Student: Which surface of the target does this antibody Fv cover?

Tutor: The target is a leucine-rich repeat protein from Citrus unshiu, possibly just one domain of it. The binder covers a run of its loops, with exposed aromatic rings and a neighbouring aliphatic patch. Every structure and every effect on binding here is predicted, not measured.

Student: The target sequence is: MSSILDIRLTNNRLSGELPKNICNYLPYLKALFLDKNMLHGKIPSALSKCKQLQQLNLQFNNLSGAIPKEIGNLTMLKGIYLEYNKLHSEIPHEIANLRI

The starting binder is: VH: QVQLQESGPGLVKPSETLSLTCTVSGGSISSSNYLWGWIRQPPGKGLEWIGSILDPEHTYYNPSLKSRVTISVDTSKNQFSLKMNSMTAADTAVYYCARADLTYDVIISVGPSPSFGYWGQGTLVTVSS VL: QSALTQPPSVSGAPGQRVAISCTGSSANSGYIFYAHWYQQLPRTAPKLLIYGNDKRPSGVPDRFSGSQSGTSASLVITGLQPEDEADYFCQSGDSKLNAEVFGTGTKVTVL

How do we name the residues?

Tutor: Numbering is sequential along each chain. H: and L: mark the binder's heavy and light chains, and target residues have no prefix. Each mutant is built on and compared with the template, the best design so far.

Student: Choose a label for H:p.Tyr60Thr with H:p.Val110Glu: beneficial, detrimental or neutral?

Tutor: H:Tyr60 in CDR-H2 rests against Phe60 and Tyr84, and H:Val110 in CDR-H3 against Leu82 and Ile91. The prediction is strongly detrimental. No reliable pose emerges, but losing a ring and pushing a charge into a greasy patch could each be costly.

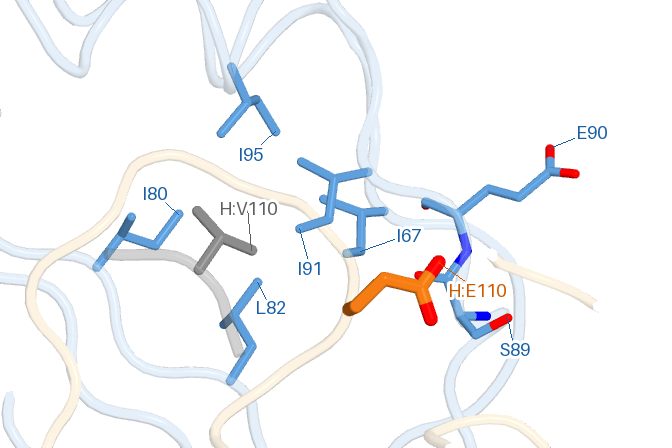
H:p.Val110Glu, overlaid on the template's pose near Leu82 and Ile91, with the old side chain gray, the new one orange and target residues blue. Dashes in these pictures mark polar contacts in a single prediction; the text follows the consensus of the predictions, so the two can differ.

Student: Good or bad for binding: H:p.Pro112Ala with L:p.Asn98Gln?

Tutor: H:Pro112 lies against Glu83, while L:Asn98 in CDR-L3 touches Tyr84 and hydrogen-bonds to the Asn85 backbone. Bad, by the prediction. The alanine's backbone bonds to Glu83 and the glutamine still reaches Asn85, but both lose their packing, which may explain it.

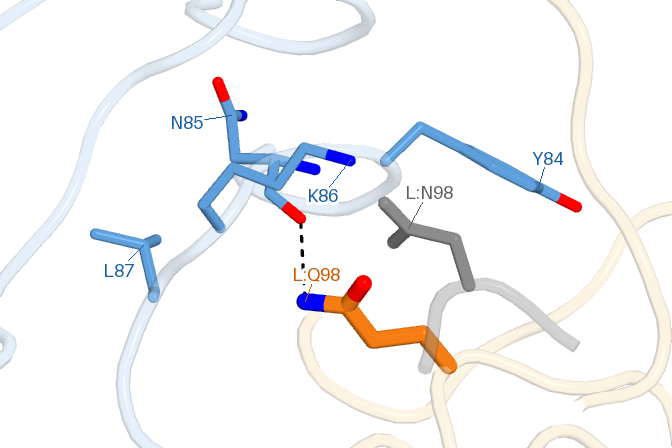
L:p.Asn98Gln beside Tyr84 and Asn85.

Student: Would ordering H:p.Ile107Pro with L:p.Ser95Tyr give me a better binder?

Tutor: H:Ile107 only grazes Lys78 and Gly79, and L:Ser95 grazes Ser89. Yes, a better binder is predicted, and it becomes the template. The proline brushes Ile100, while the tyrosine packs against Ile67, Leu87 and Ile91 and bonds to the Ser89 backbone. Covering that hydrophobic patch is a plausible cause, though the proline may contribute.

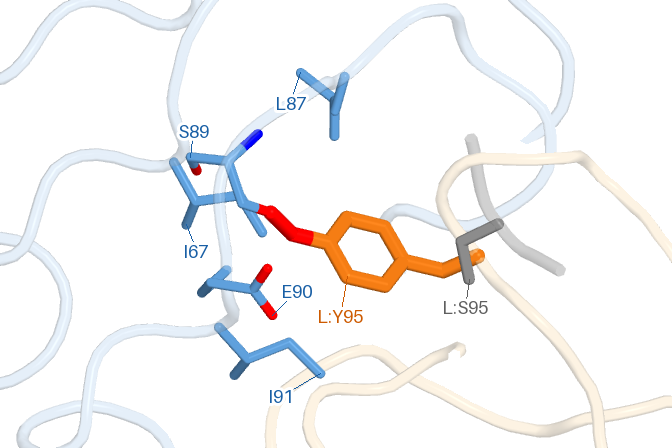
L:p.Ser95Tyr with Ile67, Leu87, Ser89 and Ile91.

Student: What happens if we go with H:p.Ser109Arg and H:p.Pro114Ser?

Tutor: H:Ser109 sits loosely by Ile80, Ile95 and Ala96, and H:Pro114 leans on Tyr84. Predicted binding improves, so both are kept. The arginine pairs its backbone with those of Ile80 and Leu82, lies along Tyr81 and forms a salt bridge with Glu83. The serine hydrogen-bonds to Tyr84. Together they probably fasten CDR-H3 along the target's strand.

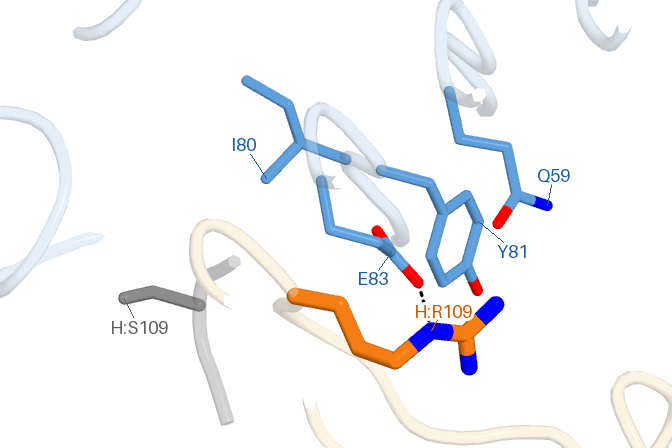
H:p.Ser109Arg near Ile80, Tyr81 and Glu83, with the old binder overlaid on the new pose.

Student: Explain what H:p.Arg109Lys with L:p.Tyr34Ile does.

Tutor: H:Arg109 makes the contacts just described, and L:Tyr34 in CDR-L1 has no stable ones. The pair enhances predicted binding and joins the template. Lysine keeps the backbone bonds and packing without the salt bridge, and the isoleucine stays off the target. The contacts don't explain the gain, but the bridge looks dispensable.

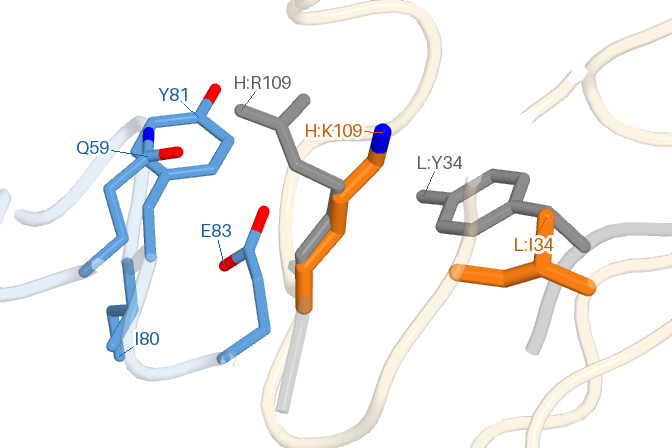
H:p.Arg109Lys and L:p.Tyr34Ile, with Ile80, Tyr81 and Glu83 shown.

Student: Which label fits H:p.Leu35Asn with L:p.Asn98Phe?

Tutor: H:Leu35 in CDR-H1 packs against Phe60 and Tyr84, and L:Asn98 bonds to the Asn85 backbone. Strongly detrimental, as modelled. The new asparagine bonds to Tyr84, and the phenylalanine lies against Asn85, Lys86 and Leu87. These contacts seem poor compensation for the lost aromatic cover and backbone bond.

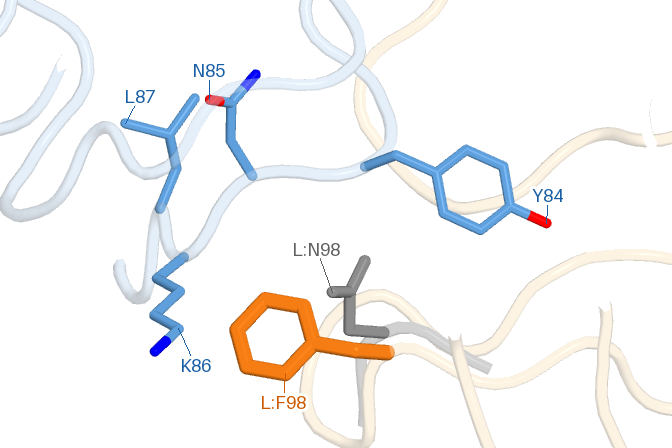
L:p.Asn98Phe beside Asn85, Lys86 and Leu87.

Student: Is H:p.Tyr104His with L:p.Tyr31Phe good or bad?

Tutor: H:Tyr104 bonds to Asn57 and packs against Tyr81, while L:Tyr31 just brushes Ile91. Neither good nor bad in the prediction, so the template stays. Histidine keeps the Tyr81 contact, and the phenylalanine has no lasting contact. The lost Asn57 bond appears to matter little.

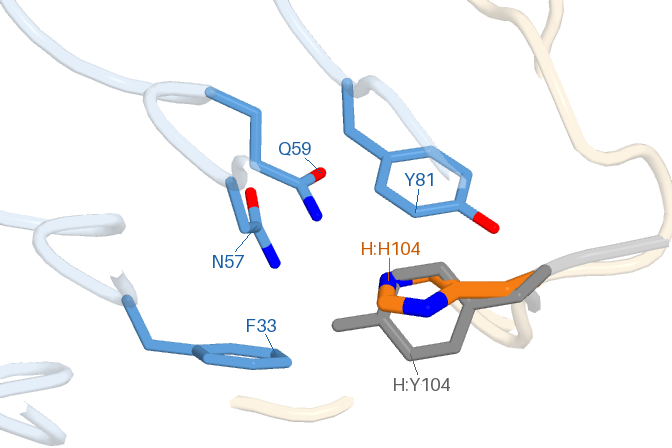
H:p.Tyr104His near Asn57 and Tyr81.

Student: Would H:p.Leu54His with H:p.Ser115Ala be a better binder to order?

Tutor: H:Leu54 nestles against Lys36 and Phe60, and H:Ser115 is clear of the target. No, a worse binder is expected. The alanine stays clear, but histidine loses Phe60, and the H:Ser32 backbone lets go of Lys36. A polar ring probably fits here less well than leucine.

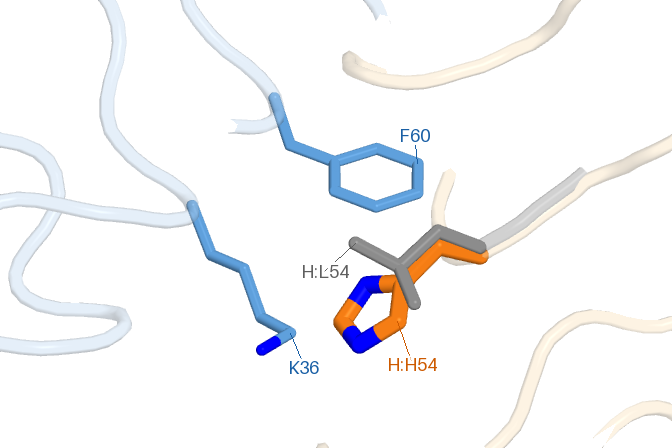
H:p.Leu54His beside Lys36 and Phe60.

Student: What happens with H:p.Pro107Arg and L:p.Glu100Ala?

Tutor: H:Pro107 now makes a backbone bond with Ile80 and touches Ile100, and L:Glu100 bonds to Tyr84. Predicted binding gets weaker. Arginine keeps the proline's contacts, but Tyr84 loses its bonds to L:Glu100 and H:Ser114. H:Ile108 also leaves Leu98 and H:Val110 leaves Ile67, suggesting a loop shift that new bonds to Glu83 don't repay.

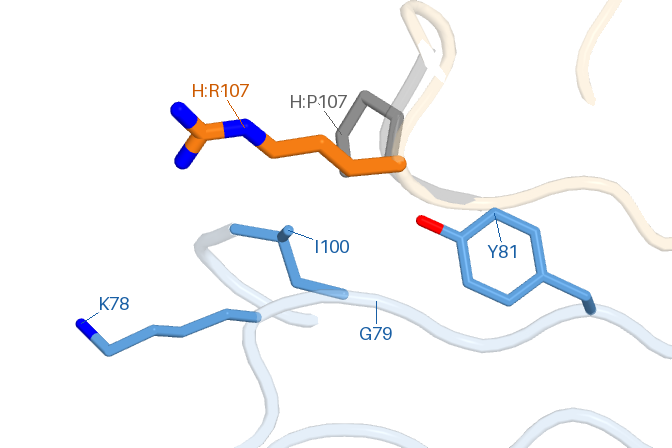
H:p.Pro107Arg near Lys78, Tyr81 and Ile100.

Student: Explain the effect of H:p.Asp55Asn with H:p.Tyr60His.

Tutor: H:Asp55 skims Asn11, and H:Tyr60 still rests on Phe60 and Tyr84. The pair leaves predicted binding about unchanged and isn't kept. Both new residues retain those contacts, so a smaller ring apparently suffices at H:60.

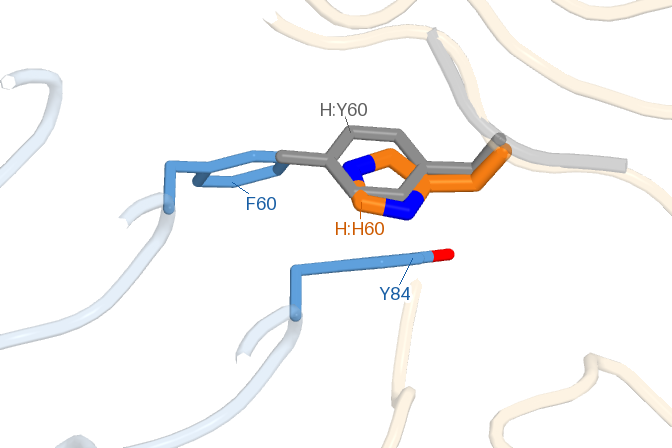
H:p.Tyr60His with Phe60 and Tyr84.

Student: How would you label H:p.Leu54Phe with L:p.Tyr31Phe?

Tutor: H:Leu54 contacts Lys36 and Phe60, and L:Tyr31 is at the fringe of Ile91. Detrimental, according to the prediction. H:Phe54 touches Asn11 and Lys36 but misses Phe60, while L:Phe31 finds His93 and Ala96. The light-chain mutation also appears in a neutral mutant, so suspicion falls on H:54, where hydrophobicity alone seems insufficient.

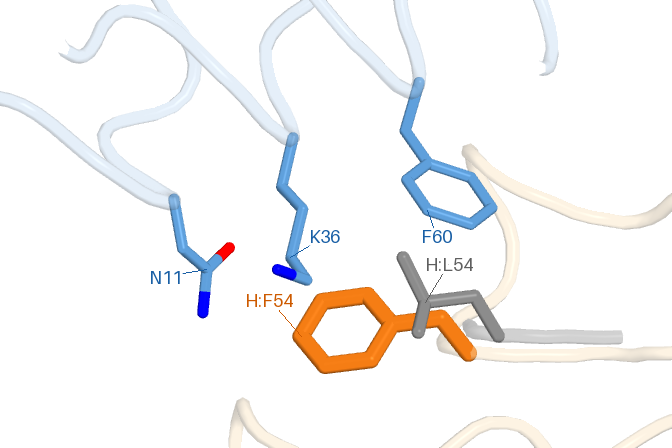
H:p.Leu54Phe with Asn11, Lys36 and Phe60.

Student: Good or bad: H:p.Val106Leu with L:p.Glu100Leu?

Tutor: H:Val106 grazes Tyr81, and L:Glu100 bonds to Tyr84. Neither, as computed, so the template stands. H:Leu106 gains a backbone bond to Tyr81 and the loop adds others to Glu83, while L:Leu100 only skims Tyr84. The glutamate's bond is either dispensable or offset by these gains.

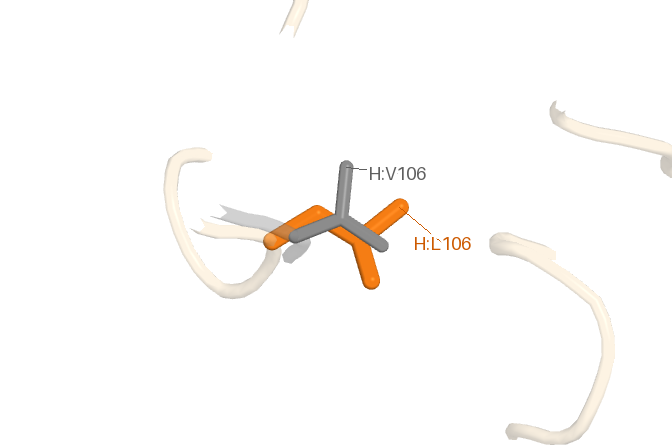
H:p.Val106Leu, with no target residue near enough to draw.

Student: Would ordering H:p.His58Arg with H:p.Pro107Ile get me a better binder?

Tutor: H:His58 packs against Lys36, Asn37 and Phe60, bonding to the backbones of the latter two. H:Pro107 meets Ile80 and Ile100. No, the predicted binder is worse. Arginine bonds to Asn11 and the Lys36 backbone instead, probably giving up a snug fit. The restored isoleucine keeps the proline's contacts, but H:Ile108 slips off Leu98 and Ile100, so either mutation could be responsible.

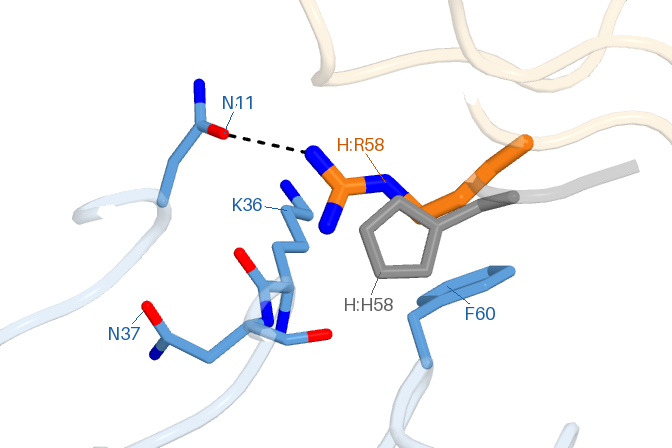
H:p.His58Arg with Asn11, Lys36, Asn37 and Phe60.

Student: What if we go with H:p.Pro107Arg and H:p.Pro112Gly?

Tutor: H:Pro107 meets Ile80 and Ile100, and H:Pro112 now packs against Tyr84. Predicted binding gets much weaker. Arginine again keeps the local contacts, but glycine hardly reaches Tyr84, and the loop loses Leu98 and Ile67. Removing both prolines may leave CDR-H3 too flexible.

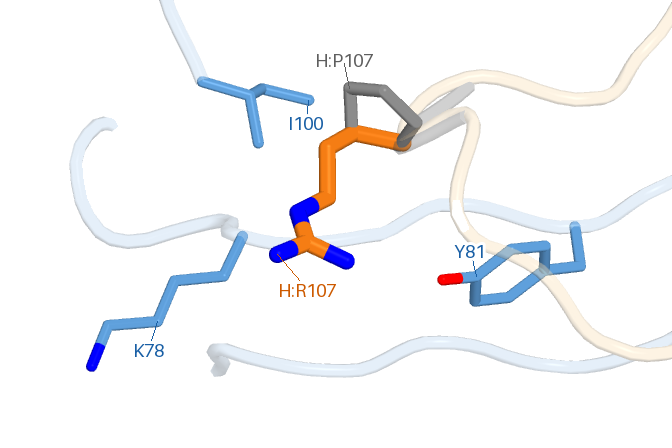
H:p.Pro107Arg beside Lys78, Tyr81 and Ile100.

Student: Explain what H:p.Tyr60Asn with H:p.Val110Ala does.

Tutor: H:Tyr60 covers Phe60 and Tyr84, and H:Val110 now touches Ile67 and Ile91. The pair impairs predicted binding. Asparagine retains only Tyr84 and alanine only Ile91, so both are probably too small to span their sites.

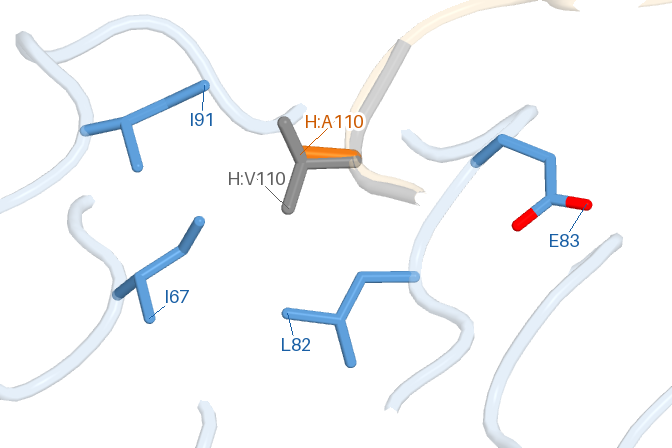
H:p.Val110Ala near Ile67 and Ile91.

Student: Beneficial, detrimental or neutral: H:p.Leu54Gly with H:p.Leu102Ile?

Tutor: Both leucines pack against Phe60, and H:Leu54 also meets Lys36. The prediction is detrimental. Isoleucine reaches both target residues, but glycine touches nothing, and H:Leu35 loses Tyr84. The gap at H:54 is a likely cause, since every replacement there loses Phe60.

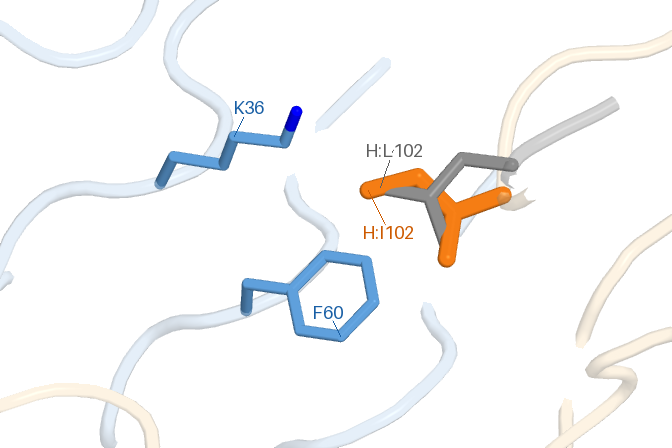
H:p.Leu102Ile with Lys36 and Phe60.

Student: Which design comes out best overall?

Tutor: The template carrying H:p.Ile107Pro, H:p.Ser109Lys, H:p.Pro114Ser, L:p.Tyr34Ile and L:p.Ser95Tyr. It is predicted to bind far better than the start, with a confidently modelled interface.

Its sequence is: VH: QVQLQESGPGLVKPSETLSLTCTVSGGSISSSNYLWGWIRQPPGKGLEWIGSILDPEHTYYNPSLKSRVTISVDTSKNQFSLKMNSMTAADTAVYYCARADLTYDVPIKVGPSSSFGYWGQGTLVTVSS VL: QSALTQPPSVSGAPGQRVAISCTGSSANSGYIFIAHWYQQLPRTAPKLLIYGNDKRPSGVPDRFSGSQSGTSASLVITGLQPEDEADYFCQSGDYKLNAEVFGTGTKVTVL

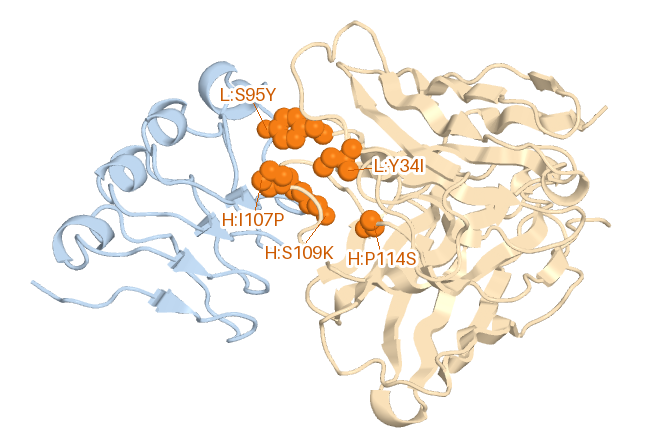
The final complex, with the target pale blue, the binder pale orange and side chains that differ from the start as orange spheres.

Student: So what does this target want from a binder?

Tutor: The mutations come in pairs, so individual preferences are inferences. Around Phe60 and Tyr84, the predictions favor close packing: leucine at H:35 and H:54, histidine at H:58 and a ring at H:60. They also favor small polar partners, H:Ser114 for Tyr84 and L:Asn98 for the Asn85 backbone.

The patch around Ile67 and Ile91 suits hydrophobic cover from L:Tyr95 and H:Val110. Along Ile80 to Glu83, the predictions favor backbone pairing with CDR-H3, a long side chain such as lysine at H:109, and prolines at H:107 and H:112 that probably hold the loop's shape.

They argue against charging or shrinking H:110, putting rings or glycine at H:54, loosening CDR-H3, and trading hydrophobic packing for extra polar bonds.